Student: The target is an adhesin from Enterobacterales, possibly just one domain of it: MKFLFFCLSFLMVSTSALAKQNNNLFSCTAKTGEKIRLYISNDHFVISINNDIIKSRNTAEEIKDSFKPISEYNDEYLEFNASDKYVSVGNFNQGDDSDDNPNNKLNISYLNDNKPSENYICTDDYENNISTLLLN

The starting design is a 67-residue minibinder: NLNEEVEFTEEEILRIAEEVAEELGIPFSKRVKRAIKRFSRFIEQEGPISETILRTLIGNVINFAAL

Computed backbone of the complex, before any changes:
């Protein structure tokens, strides 16, 4: 069945191209139920919390260059400014001698007023690929 | 003047963070100190800031690091 074989080949190629655009650096389900994702879009880091979007002020490359020297023992953790917010996300226990259980979480703090910070503590439903930023 | 915007050094930020941690009843652990050192690089990049806002942000970082 030579003709059928050619049709299947075309379908496989098409689906491969679409898969390359998803860059999942971090994801989790918060204990409070929110779905959290960190990815790169248009050269910026983006945090999504359900349908709410927070985009980094600087490009992802600028942010990576700024924080590489600090991350020797905590390469599953990322920080950036986003308009009027300070964002930090990832595993806070990596490199901690007293606790080797992961502690994946997200903080949003407000830079220009006294609003309370927002903390999202991840359940065991998480994926942390932030360390791949160091593979440059 | 706590409302005056000033540039803070890492040493000043760490001293303030120890004060804030004590006020919060949170140990100034290795993890908390690391979080404050990373945060101080952010404040340096932001430029001048009031001590009032800085203390609030430091409190947020300490509480978050302790979660």
């Amino acid at each position: 069945m030579k003709f059928l074989f050619f049709c299947l080949s075309f379908l496989m190629v098409s689906t491969s191209a679409l898969a390359k655009q998803n860059n999942n650096l971090f994801s989790c389900t918060a204990k409070t139920g929110e779905k959290i994702r960190l990815y790169i879009s248009n050269d910026h880091f983006v945090i999504s919390i359900n349908n709410d979007i927070i985009k980094s002020r600087n490009t992802a490359e600028e942010i990576k260059d700024s924080f590489k020297p600090i991350s020797e023992y905590n390469d599953e953790y990322l920080e950036f400014n986003a308009s009027d917010k300070y964002v930090s996300v990832g595993n806070f226990n990596q490199g901690d001698d007293s606790d080797d259980n992961p502690n994946n979480k997200l903080n949003i703090s407000y830079l220009n007023d006294n609003k309370p910070s927002e903390n999202y503590i991840c359940t065991d439903d998480y994926e942390n690929n932030i360390s791949t930023l160091l593979l440059n | 003047n706590l409302n005056e915007e000033v540039e803070f050094t890492e040493e000043e930020i760490l001293r303030i963070a120890e004060e804030v941690a004590e006020e919060l009843g949170i140990p100034f652990s290795k993890r908390v100190k690391r979080a404050i050192k990373r945060f101080s690089r952010f404040i340096e990049q932001e430029g001048p800031i009031s001590e009032t806002i800085l203390r609030t942000l430091i409190g947020n970082v300490i509480n978050f690091a302790a979660l």

Where does it sit?

Tutor: Its second and third helices lie against the target's strands and neighbouring loops. The structures are predictions, and each verdict on binding is computed from them rather than measured.

Student: Binder E46 forms a salt bridge with target R57 and a hydrogen bond with N81, while binder T56 bonds to target N114. What does E46->T + T56->N do?

Tutor: Predicted affinity falls, so the start remains the running best. T46 keeps the N81 bond but loses the salt bridge, and N56 only grazes N114. Either loss could matter.

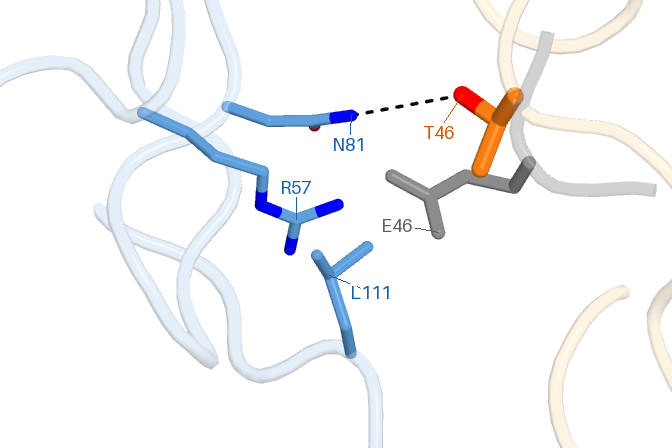
E46->T beside target R57, N81 and L111, with the old side chain gray, the new one orange and target residues blue. Throughout, dashed lines are the polar contacts of just the one model drawn; the discussion ignores those that don't recur across predictions.

Student: Binder F42 rests against target F67, F80, N81 and Y86. What about F42->A?

Tutor: This mutant is far less likely to bind, by the model, and is dropped. It has no reliable placement, probably because a methyl group cannot fill the ring's space on that aromatic patch.

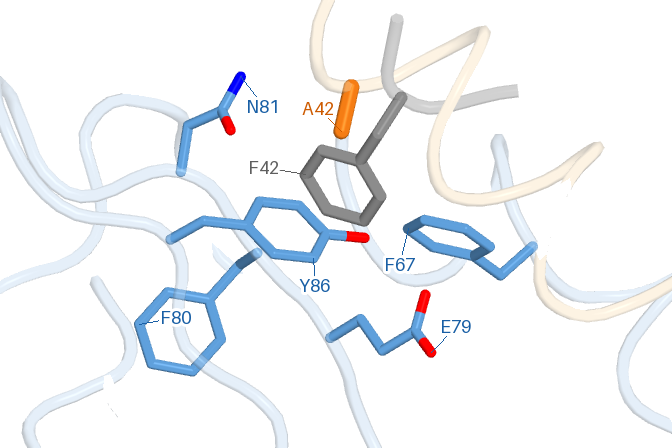
F42->A beside target F67, F80, N81 and Y86.

Student: And R31->Q + T56->K? R31 touches target F92, bonds to N93 and pairs with D96; T56 bonds to target N114.

Tutor: The pair is predicted to boost binding and becomes the running best. Q31 makes only glancing contacts, but K56 hydrogen-bonds to the target backbone at Y110 and D113. Lysine's reach may help, though neither mutation is tested alone.

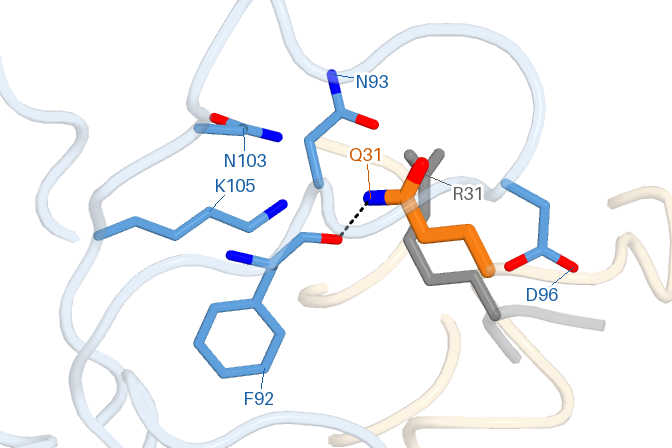
R31->Q beside target F92, N93 and D96.

Student: Binder R38 now lies against target N74 and Y77, and binder L67 against target N119 and I121. How does R38->L + L67->Q fare?

Tutor: Predicted affinity falls sharply, and neither is kept. Without a dependable bound structure, the cause could be the lost charge, the lost hydrophobic contact at the binder's tip, or both.

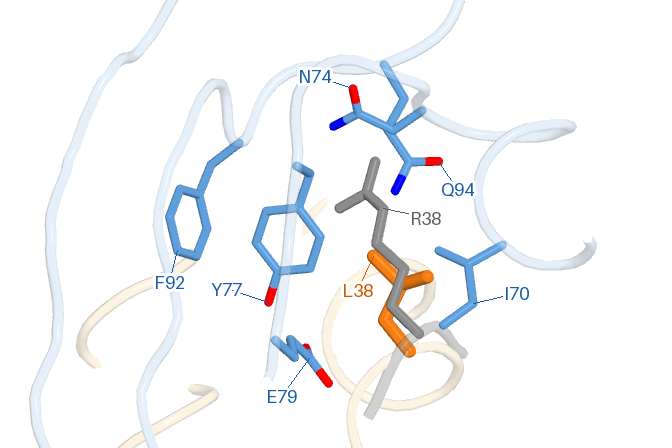
R38->L beside target N74, Y77 and E79.

Student: Binder N60 hydrogen-bonds to target S109 and touches S117. What happens with N60->D?

Tutor: Predicted affinity rises, and D60 is carried forward. It makes the same contacts, so these do not explain the gain, although the added negative charge may contribute.

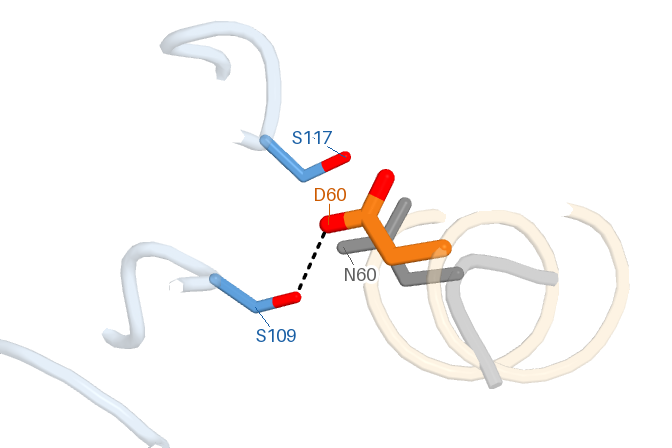
N60->D beside target S109 and S117.

Student: What about I53->Q, where the isoleucine leans on target D113?

Tutor: By the model, this mutant is more likely to bind, and it becomes the running best. Q53 hydrogen-bonds to the target backbone at Y110, L111 and D113. An amide probably suits these exposed polar groups better than a hydrocarbon does.

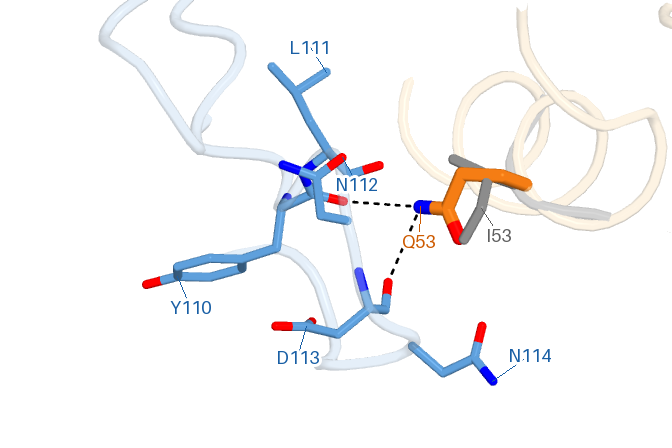
I53->Q beside target Y110, L111, N112 and D113.

Student: Binder F42 now contacts target N81, Y86 and L111. What does F42->A do here?

Tutor: It is predicted to diminish binding greatly, so F42 stays. Alanine reaches only Y86, which suggests that gains elsewhere cannot replace the ring's broad contact.

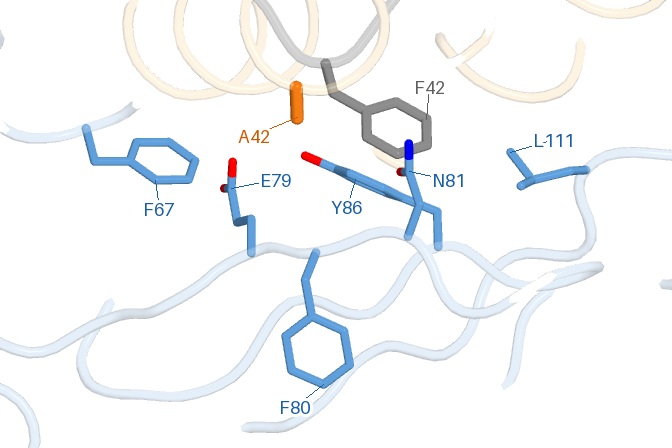
F42->A beside target N81, Y86 and L111.

Student: Binder F64 nestles among target S88, F92, K105, L106 and N107, with its backbone bonded to K105. And F64->E?

Tutor: Predicted affinity falls steeply, and the mutation is discarded. No convincing complex emerges, plausibly because burying a carboxylate in place of a nonpolar ring is costly.

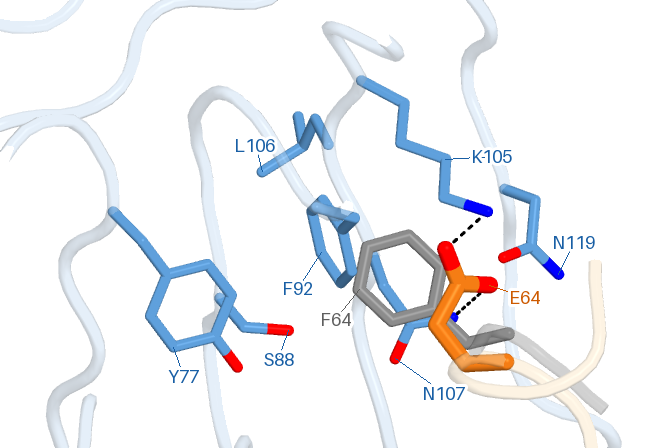
F64->E beside target S88, F92, K105, L106 and N107.

Student: Binder F39 touches target Y86, and binder A66 just brushes target K105. What comes of F39->L + A66->I?

Tutor: Together they are predicted to boost binding, and both join the running best. L39 still touches Y86, while I66 has no lasting target contact. Binder R38 gains a salt bridge to target D75 and contact with F92, so the benefit may be indirect; neither mutation can be credited alone.

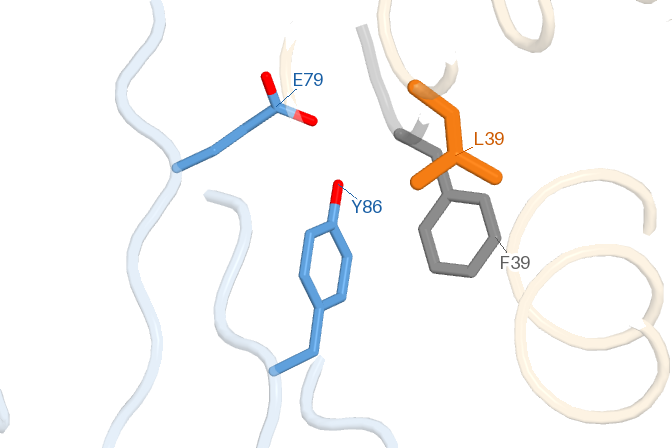
F39->L beside target E79 and Y86.

Student: How about Q31->M + F42->Y? Q31 grazes target Q94, and F42 now sits against target E79, F80, N81 and Y86.

Tutor: The model makes this mutant much less likely to bind, and it is set aside. M31 finds no steady partner. Y42 hydrogen-bonds to N81 and keeps Y86 but loses E79 and F80. Its hydroxyl may shift the ring, though M31 could share the blame.

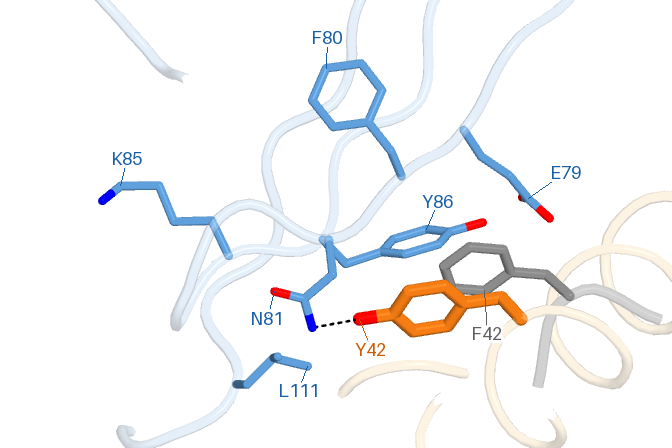
F42->Y beside target E79, F80, N81 and Y86.

Student: With F42 on that same patch, and binder F64 against target F92, K105, L106, N107 and N119, what does F42->R + F64->I do?

Tutor: Predicted affinity falls a long way, so both phenylalanines stay. R42 hydrogen-bonds to target S66 and the backbone of I63 and E79, while I64 retains only F92 and N107. The new bonds apparently cannot make up for losing two rings.

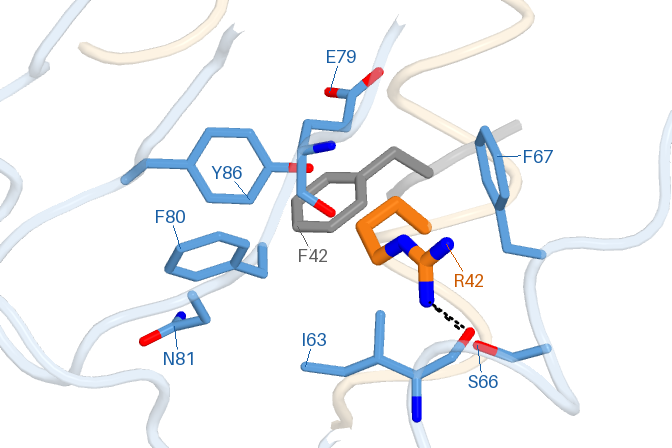
F42->R beside target I63, S66, F67, E79 and Y86.

Student: Binder A65 scarcely reaches target Q94 and K105. What about A65->G?

Tutor: It is predicted to diminish binding severely, and A65 is retained. G65 also only skims the target, so its own contacts explain little. Glycine may loosen the helix next to binder F64, and binder R34, R38 and Q53 each lose a contact.

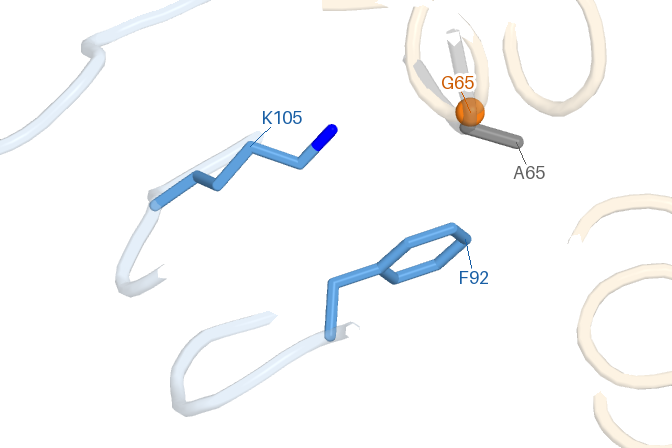
A65->G beside target F92 and K105.

Student: Binder R34 touches target Y73, pairs with D75 and bonds to the N93 backbone; binder Q53 now bonds to target N112. How does R34->H + Q53->Y fare?

Tutor: It is less likely to bind, by the model, leaving the running best unchanged. H34 touches target I70 and Y73 but loses both polar links, while Y53 bonds to the N112 backbone. Losing arginine's charge and reach is a plausible cause, but it is not isolated.

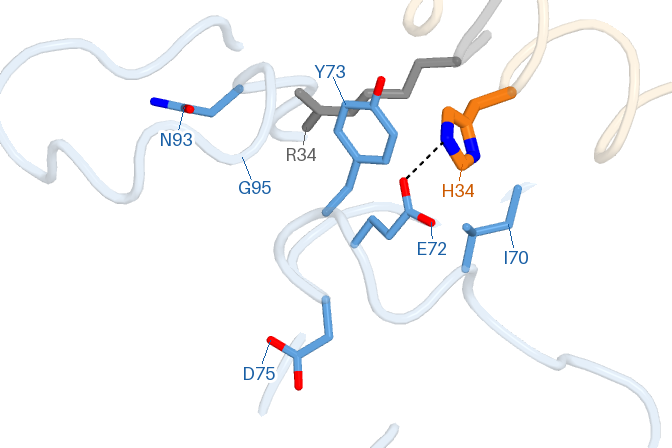
R34->H beside target I70, Y73, D75 and N93.

Student: Binder L57 lies against target Y86 and L111. And L57->N?

Tutor: Predicted affinity falls, so leucine stays. N57 bonds to the L111 backbone but loses Y86, suggesting that nonpolar coverage is worth more here than a hydrogen bond.

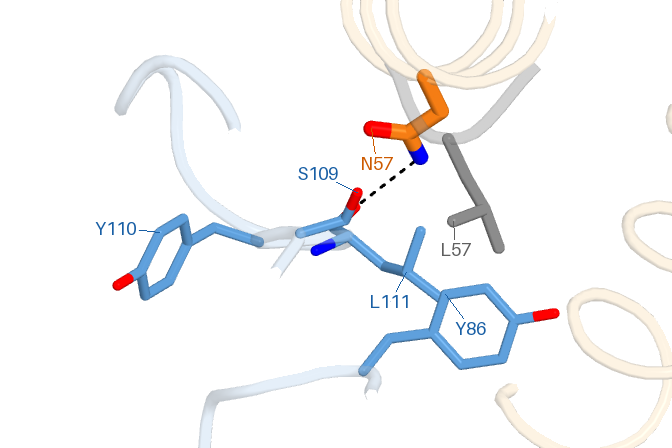
L57->N beside target Y86 and L111.

Student: Binder K56 now bonds to the target backbone at Y110 and K115 and touches N114, while binder I66 has no regular partner. What does K56->L + I66->M do?

Tutor: The pair is predicted to diminish binding and is not kept. L56 merely brushes N114, and M66 remains unengaged. Leucine's side chain cannot donate hydrogen bonds, which seems the likelier cause.

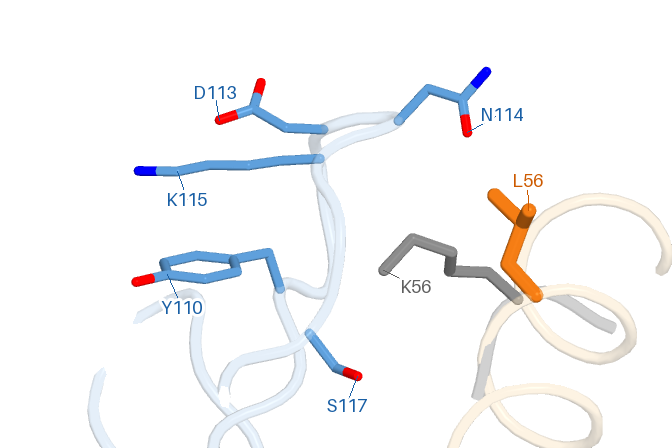
K56->L beside target Y110, N114 and K115.

Student: What about R34->L + F64->H? R34 holds target Y73, D75 and N93, and F64 spans target F92, K105, L106, N107 and N119.

Tutor: There is a large fall in predicted affinity, and the running best stands. L34 keeps only Y73, while H64 hydrogen-bonds to N119 but loses L106. Both the missing salt bridge and the smaller, more polar ring may contribute.

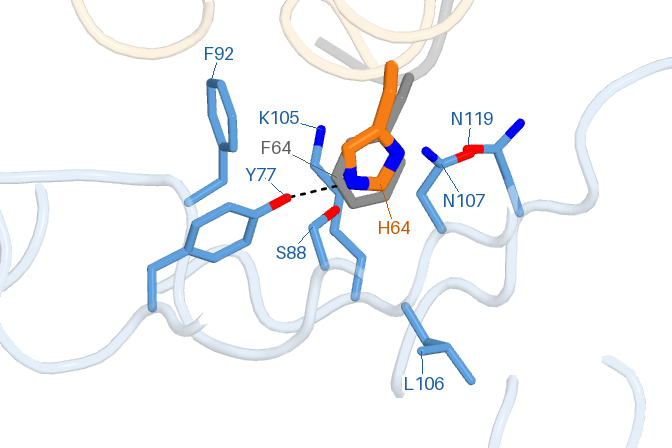
F64->H beside target F92, K105, L106, N107 and N119.

Student: Which design is best overall?

Tutor: The one carrying R31->Q + F39->L + I53->Q + T56->K + N60->D + A66->I. Its interface is confidently modelled, and its predicted affinity is far above the start's. Its sequence is: NLNEEVEFTEEEILRIAEEVAEELGIPFSKQVKRAIKRLSRFIEQEGPISETQLRKLIGDVINFAIL

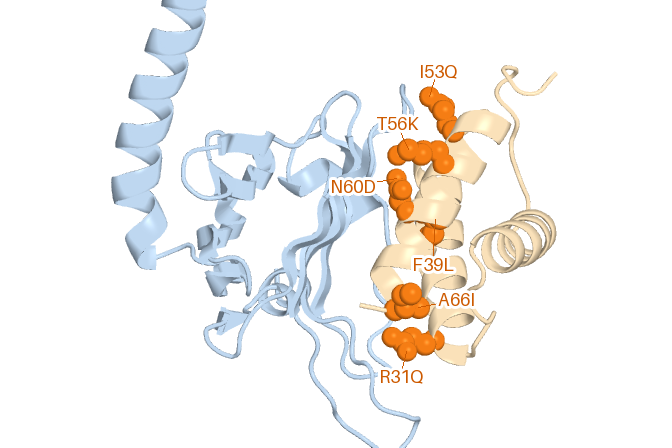
The final complex, with the target pale blue, the binder pale orange and side chains that differ from the start as orange spheres.

Student: So what does this target want from a binder?

Tutor: The predictions favor two phenylalanine anchors: binder F42 on the target patch around F80 and Y86, and binder F64 between target F92 and the K105 to N107 strand. Between them, binder L39 and L57 give target Y86 nonpolar cover.

Around that core, they favor polar side chains: binder Q53 and K56 to hydrogen-bond along target Y110 to K115, and binder D60 at target S109. Binder R34 and R38 pair with target D75, binder E46 pairs with target R57, and binder L67 covers target I121, although the evidence for these four and K56 comes from double mutants.

They disfavor shrinking the anchors or making them polar, a polar replacement for L57, removing those charged partners, and glycine at binder position 65. An added hydrogen bond does not appear to repay lost packing in the core.